Substitutions in a nanobody directed at a Sel1 repeat family protein

The target is a Sel1 repeat family protein from Pseudomonadota.

Target sequence: MLAFALLAATTAIASADSVSRGSAAFHRGFYARAARELSPPAERGNAKALGLLGFMYEHGFGVPQAYDAAADLYCRGAEQGDPFAQAMLGLMYDKGHGVPEDFVLAYKWLNLAAARAGGREREAYLRFRDAVASKLSRNEIAAGQQFALGWVPGRPVLEPRPTGK

Starting nanobody, numbered sequentially rather than by an antibody scheme: EVQLVESGGGLVQAGGSLRLSCAASGFTDSWYRMGWYRQAPGKQRVVVASINKHGITDYPDSVKGRFTISRDNAKNTVYLQMNSLKPEDTAVYYCAKRKRKSGDKAHWGQGTQVTVSS

Predicted starting complex, target first:
């Protein structure tokens, strides 16, 4: 009884430590280490790891730069409701990096990101959303709002979901 | 480089109809938004229809209900159906691919003349 509970707690702590270690390494500039620590939890669908590793692929931190890999990682995190992954996916649609350019989808994802973020992050995501809105008609903004309202969170899967929602 | 070629203009009596075509050629780009614009002599070029990749359309009040933009992605072609034409619709009509970022340059075709006689 106690031995099983201790083993289960140790396993949970080890998983949290891998994401925490990877995040700490990233913020300290140890990018190769960050990629090693973040890759296993990202493969298991951890939304924070997906967002951070996606950012590393977008900019080539500790991994070769690759927009398609970044967009896939962001999409998997965004479908779980991670605000950072949602905001970064929105910007990928705004730039056409790793996904075809789509300002309505950019608006949708930035609007979702801002709804769940707070503090400075929320302020930044609202500025990004409003900048994208300046490229949209009223009908297109309304469509982006309806897409955001109709979105429901997915769960992590072993295989990638199709992109473009 | 993407090239845009307008066609279908001509002389038509008031109340008549024309269908303009805009064929895109070059590398396959994903069009986000395509638009039809017109420029009468001595006037600024103004938008008369737009359509985005989601099929969302926009029209100014001056042509709403008379003009219809549509696209055929298989042919990389955008159309403007113009019904109930009026003499004030007389202009050179242009299609354009336009990114709405500040500083982005529009890509224009050569234009097609539409003349509506009373």
């Amino acid at each position: 009884m106690l031995a099983f509970a201790l083993l289960a707690a140790t396993t949970a702590i080890a998983s949290a430590d891998s994401v925490s270690r990877g995040s700490a390494a990233f913020h300290r500039g140890f990018y190769a280490r960050a990629a090693r620590e973040l890759s296993p939890p990202a493969e298991r669908g951890n939304a924070k790891a997906l967002g951070l590793l996606g950012f590393m692929y977008e900019h080539g931190f500790g991994v070769p730069q690759a927009y398609d890999a970044a967009a896939d990682l962001y999409c998997r995190g965004a479908e779980q409701g991670d605000p950072f992954a949602q905001a970064m996916l929105g910007l990928m649609y705004d730039k056409g990096h790793g996904v075809p350019e789509d300002f309505v989808l950019a608006y949708k994802w930035l609007n979702l990101a801002a709804a769940r973020a707070g503090g400075r992050e929320r302020e930044a995501y609202l500025r990004f959303r409003d900048a994208v809105a300046s490229k949209l008609s009223r009908n297109e903004i309304a469509a982006g709002q309806q897409f955001a309202l109709g979105w429901v969170p997915g769960r992590p899967v072993l295989e990638p979901r199709p992109t473009g929602k | 480089e993407v090239q845009l070629v307008e066609s279908g203009g001509g002389l038509v009596q008031a109340g008549g109809s024309l269908r303009l075509s805009c064929a895109a050629s070059g590398f396959t780009d994903s069009w986000y938004r395509m638009g039809w614009y017109r420029q009468a002599p001595g006037k600024q070029r103004v938008v008369v229809a737009s359509i985005n990749k989601h099929g969302i359309t926009d029209y100014p009040d001056s042509v709403k209900g008379r003009f219809t933009i549509s696209r055929d992605n298989a042919k990389n072609t955008v159309y403007l159906q113009m019904n109930s034409l009026k003499p004030e619709d007389t202009a050179v009509y242009y299609c354009a691919k336009r990114k709405r970022k500040s500083g982005d340059k529009a890509h224009w075709g050569q234009g097609t003349q539409v003349t509506v006689s009373s």

Every structure and binding outcome described here is a computational prediction, not a measurement.

1. D58N, in the binder's CDR2, is predicted to impair binding relative to the starting design. Aspartate and asparagine both hydrogen-bond to target S137 and N139 and rest against N139. The amide even removes a negative charge from the vicinity of target E140, so the contacts do not explain the decline. D58 is retained.

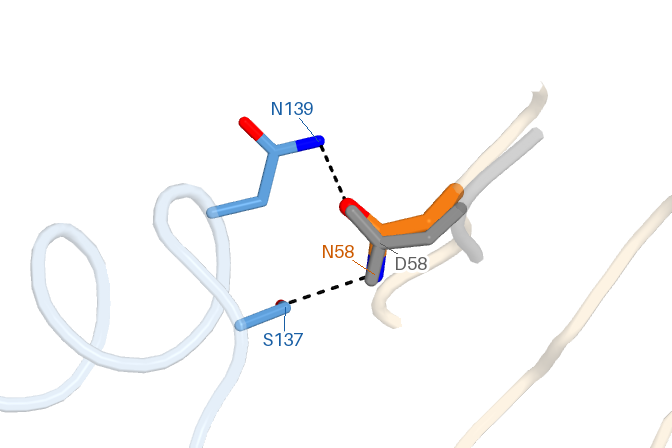
Binder substitution D58N, with the old side chain in gray, the new one in orange and target S137 and N139 in blue. Dashes in these pictures mark polar contacts in a single prediction; the description keeps to bonds found in a majority of the models.

2. H54V+D58Q is far inferior to the starting design by the score. The variant cannot be placed reliably on the target, so its contacts are unknown. In the starting binder, H54 hydrogen-bonds to target D102 and lies against D102, V104, L105 and F147. Valine cannot make that hydrogen bond, and glutamine lengthens the side chain at position 58; either change could be responsible.

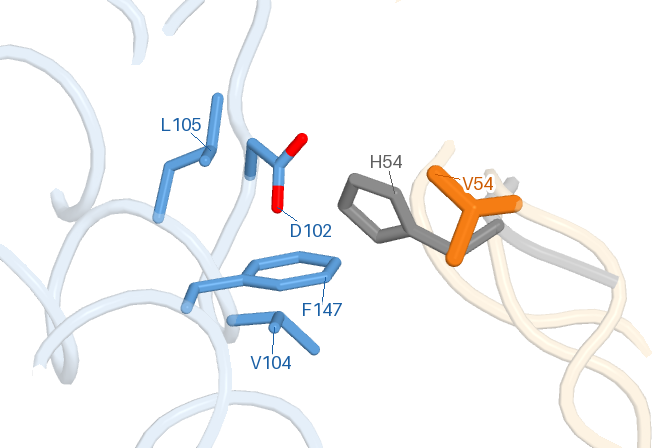
H54V, with the variant laid onto the earlier pose, beside target D102, V104, L105 and F147.

3. K53N is computed to be favorable and becomes the best design so far. The lysine forms a salt bridge with target D102, packs against it and hydrogen-bonds to the backbone of target E101. Asparagine makes only a hydrogen bond to D102, and binder Y32 also loses its packing against target D102 and V104. A short polar residue may be easier to accommodate beside this target loop, but the contacts alone do not account for the gain.

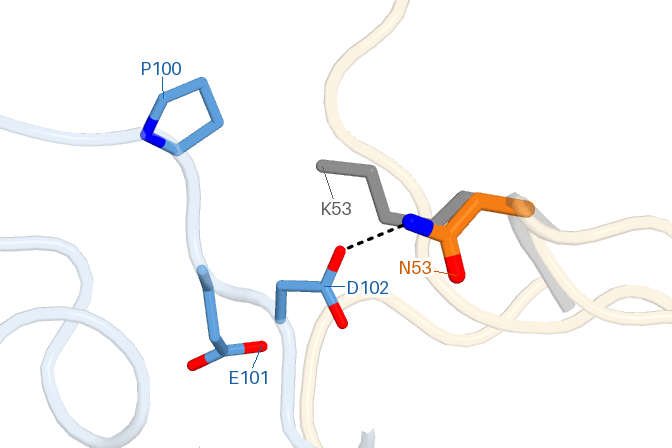
K53N beside target P100, E101 and D102.

4. Adding K101G+K105F in CDR3 is predicted to improve binding, and both are carried forward with N53. Binder K101 contacts target K135 and the backbone of S134, whereas G101 uses its own backbone to hydrogen-bond to target E101. The salt bridge with E101 passes from binder R100 to R98. Binder position 105 has no persistent target contact as either lysine or phenylalanine. A rearranged CDR3 may underlie the gain, which cannot be assigned to one substitution.

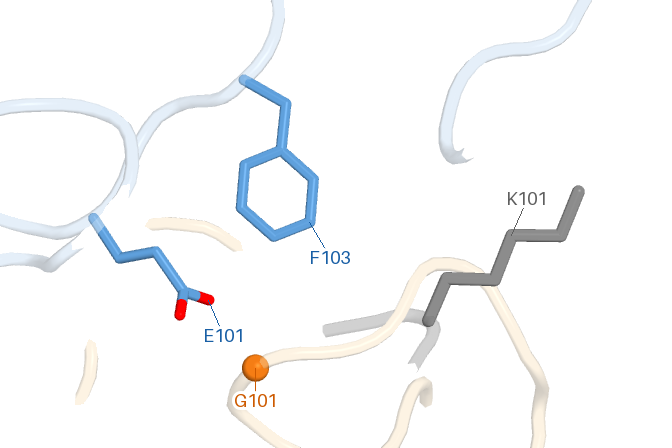
K101G, with the old binder laid onto the new pose, beside target E101 and F103.

5. I56F is computed to be strongly unfavorable against the best design so far. Binder I56 sits against N139, E140 and A143 on a target helix, and phenylalanine keeps only the contact with A143. Both side chains are hydrophobic, which suggests a problem of shape: a compact, branched group seems to fit this surface better than a large, flat ring.

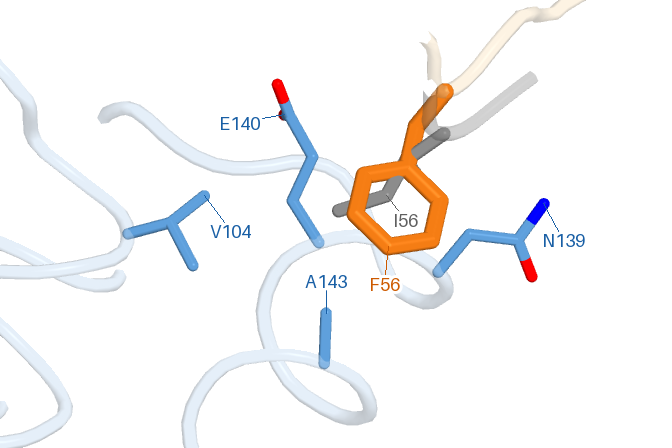
I56F beside target V104, N139, E140 and A143.

6. W31H+D58H is predicted to impair binding severely and is not kept. In CDR1, W31 has no stable target contact in this pose, while H31 reaches target P100. At binder position 58, histidine gives up the hydrogen bonds to target S137 and N139 and only grazes N139. That loss is the more evident liability, although the pair does not separate the two effects.

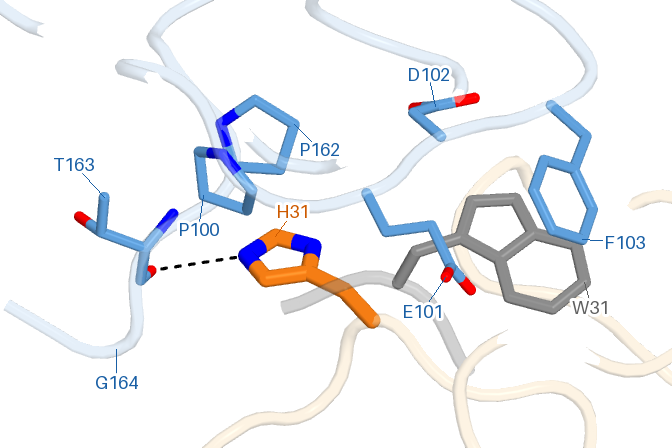
W31H with target residues including P100, E101, D102 and F103.

7. D58H alone is far inferior by the score to the best design so far. The histidine again makes only marginal contact with target N139 and forms neither of the aspartate's hydrogen bonds. This substitution therefore suffices for a large decline without W31H, probably because the bulkier ring cannot present its polar atoms where the carboxylate does.

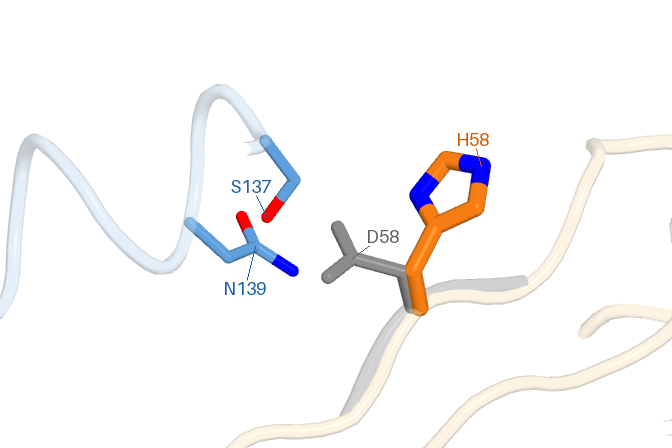
D58H beside target S137 and N139.

8. N53G+G101F is superior by the score and, with F105 retained, becomes the best design so far. Binder G53 gives up the hydrogen bond to target D102. Binder F101 trades the glycine's bond to target E101 for a backbone-to-backbone hydrogen bond with target K135, and packs against L136 and S137. The pose shifts: binder W31 gains contact with target V104 and L136, and binder K99 replaces R98 as the salt-bridge partner of E101. Binder R33 loses its bond to the K135 backbone, and H54 its contact with target F147. The new hydrophobic packing plausibly outweighs these losses, but neither substitution can be credited separately.

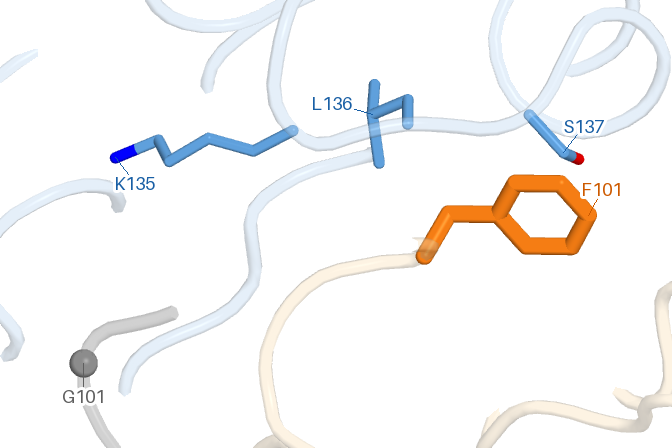
G101F, with the old binder laid onto the new pose, beside target K135, L136 and S137.

9. Against this new best design, W31Y+F101I is computed to be unfavorable. Binder W31 now spans target E101, D102, F103, V104 and L136, whereas tyrosine reaches only P100 and D102. Binder S30 also loses its hydrogen bond to the E101 backbone, although H54 regains target F147. Binder I101 preserves the phenylalanine's contacts and adds packing against target K135. The reduced coverage at position 31 is thus the likelier cause, though it is not isolated.

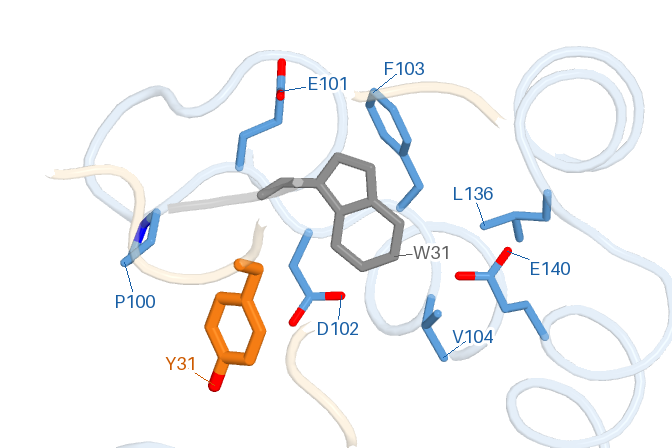
W31Y beside target P100 to V104, L136 and E140.

10. With W31F+F101T, binding is predicted to be greatly impaired. Binder F31 still meets target D102, F103 and V104 but not E101 or L136, and T101 makes no lasting contact with the target. Binder R33 and H54 recover their contacts with the target's K135 backbone and F147, respectively, without rescuing the variant. Both substituted positions let go of target L136, which may explain the size of the decline.

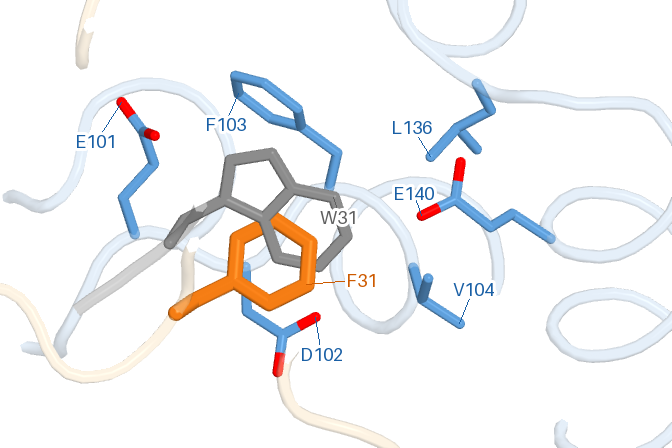
W31F beside target E101 to V104, L136 and E140.

11. I56Y+K99N is computed to be highly unfavorable, and no dependable pose emerges. Tyrosine puts a ring at binder position 56, where phenylalanine fares poorly in variant 5. Asparagine removes the charge with which binder K99 pairs with target E101. Both are plausible causes, but neither can be confirmed from contacts.

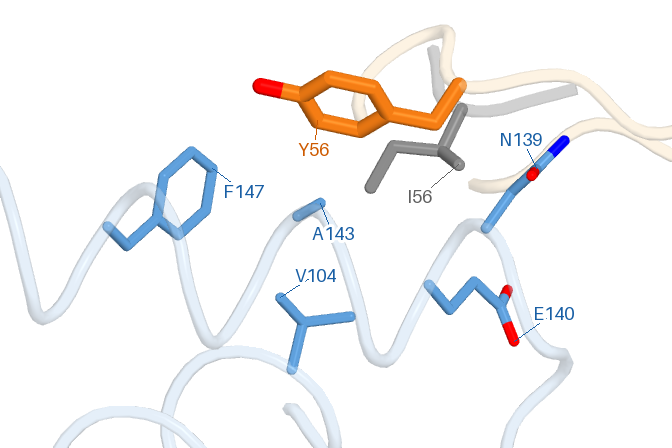
I56Y, with the variant laid onto the earlier pose, beside target V104, N139, E140, A143 and F147.

12. By the score, D58L is far inferior to the best design so far. Its position on the target is uncertain, but a leucine side chain cannot supply the hydrogen bonds that binder D58 makes to target S137 and N139. This polar site appears poorly suited to a hydrocarbon, even one that removes the like charge near target E140.

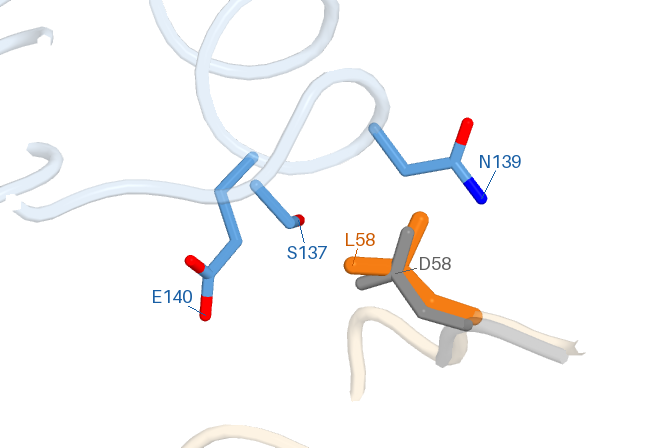
D58L, with the variant laid onto the earlier pose, beside target S137, N139 and E140.

13. N52H+F101V is predicted to impair binding sharply, and the geometry of the complex is left unresolved. In the best design so far, binder N52 hydrogen-bonds to and packs against target E140, an arrangement that the larger histidine may disturb. Valine at binder position 101 offers less surface than phenylalanine to target L136 and S137. The share of each substitution is unknown.

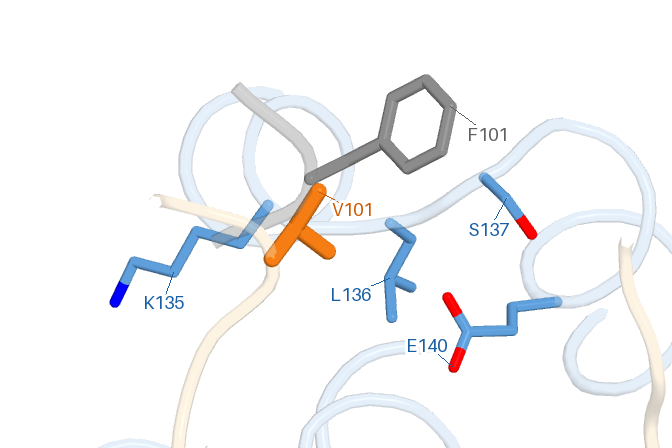
F101V beside target K135, L136, S137 and E140.

14. K99F is computed to be very unfavorable. Binder K99 forms a salt bridge with target E101 and lies against target F103, whereas phenylalanine hardly reaches either. Binder S30, W31 and R100 also lose contacts with target E101, L136 and K135, respectively, while binder R33 and F101 gain contacts with K135. Lysine probably suits this site because its flexible chain can rest on an aromatic ring while its charged tip meets a carboxylate.

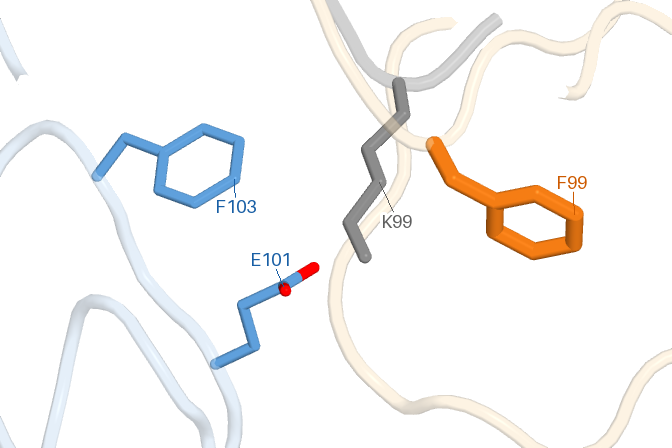
K99F beside target E101 and F103.

15. K99E+F101G is inferior by the score to the best design so far. Binder E99, which carries the same charge as target E101, makes no sustained contact. G101 leaves target K135, L136 and S137 and hydrogen-bonds through its backbone to E101. The pose shifts, separating binder W31 from target F103 and L136 and breaking the bond from binder S30 to E101. Binder R98 resumes its salt bridge with E101 and R33 its bond to the K135 backbone, which may be why the decline is milder than with K99F.

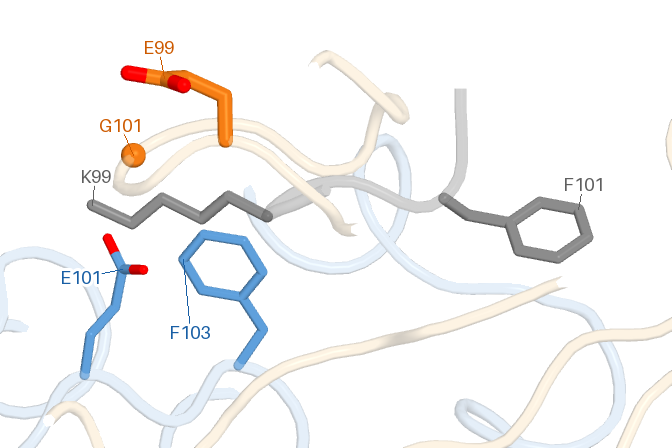
K99E+F101G, with the old binder laid onto the new pose, beside target E101 and F103.

16. D58K is predicted to impair binding greatly and yields no trustworthy pose. A positive charge at this binder position might seem a good match for nearby target E140. The result suggests instead that the fit of a short carboxylate to target S137 and N139 matters more than complementing that charge.

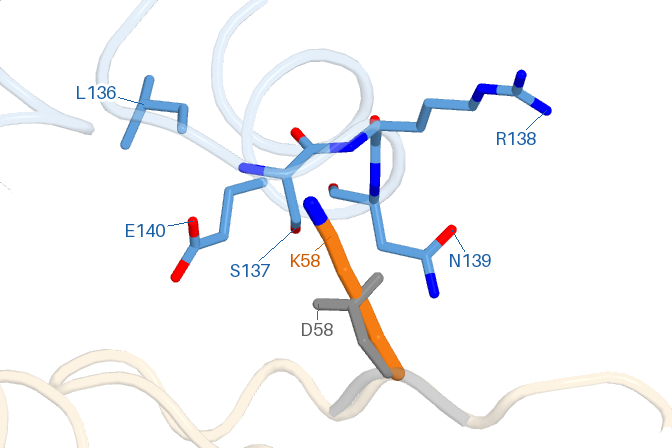
D58K, with the variant laid onto the earlier pose, beside target L136 to E140.

17. D58S+K99S is computed to be strongly unfavorable, again without a well-defined placement on the target. Serine can form hydrogen bonds, but at binder position 58 it may be too short to engage both target S137 and N139. At position 99 it cannot form a salt bridge with target E101. The two effects cannot be separated, and neither substitution is kept.

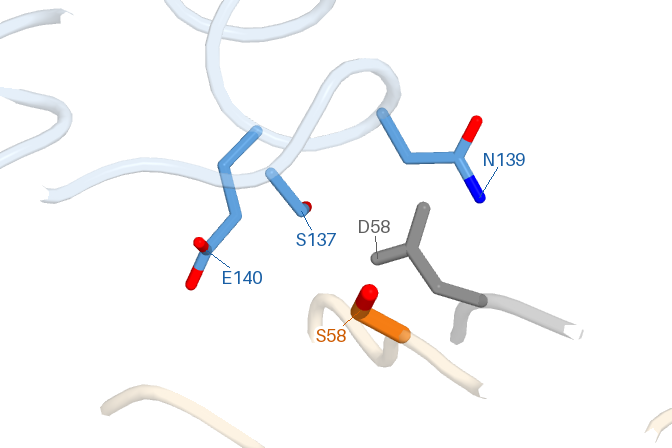
D58S beside target S137, N139 and E140.

The best design overall is variant 8, which differs from the start by K53G+K101F+K105F. It is far superior to the starting design by the score, and its interface is predicted with confidence.

Final sequence: EVQLVESGGGLVQAGGSLRLSCAASGFTDSWYRMGWYRQAPGKQRVVVASINGHGITDYPDSVKGRFTISRDNAKNTVYLQMNSLKPEDTAVYYCAKRKRFSGDFAHWGQGTQVTVSS

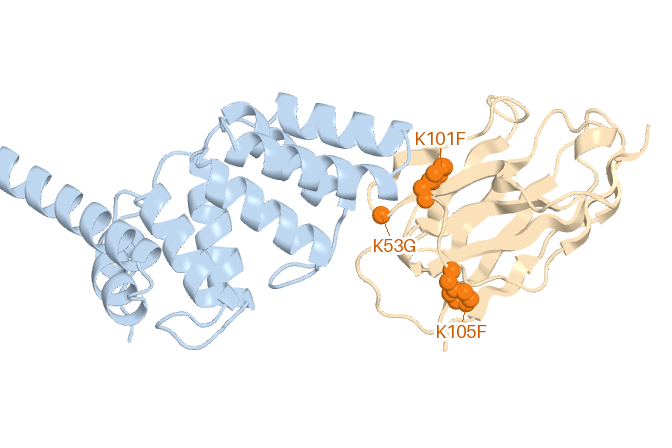
The final complex, with the target in pale blue, the binder in pale orange and the side chains that differ from the start as orange spheres.

The predictions favor a binder that engages two stretches of the target, P100 to L105 and K135 to A143. In CDR2, the best-supported preference is for aspartate at position 58, hydrogen-bonded to target S137 and N139. Asparagine is computed to be unfavorable there, and histidine, leucine and lysine much more so. Position 56 favors isoleucine over an aromatic ring against the target helix. Binder R33 and N52 supply charged and polar partners for target E140, and the T57 backbone bonds to target N139. Binder H54 combines a hydrogen bond to target D102 with packing against V104 and L105. Support for these four is less direct, since R33 and T57 are never varied and N52 and H54 change only in paired substitutions.

In CDR1 and CDR3, the predictions favor large aromatic residues, W31 and F101, which both meet target L136, together with a lysine at position 99 facing target E101 and F103. The evidence for the aromatics comes from paired substitutions, and binder G53 and F105 are carried along with no stable target contact or separately established benefit. On these predictions, the changes to avoid are replacing D58, placing a ring at position 56, removing the positive charge at position 99, and shrinking the side chains at positions 31 and 101 together.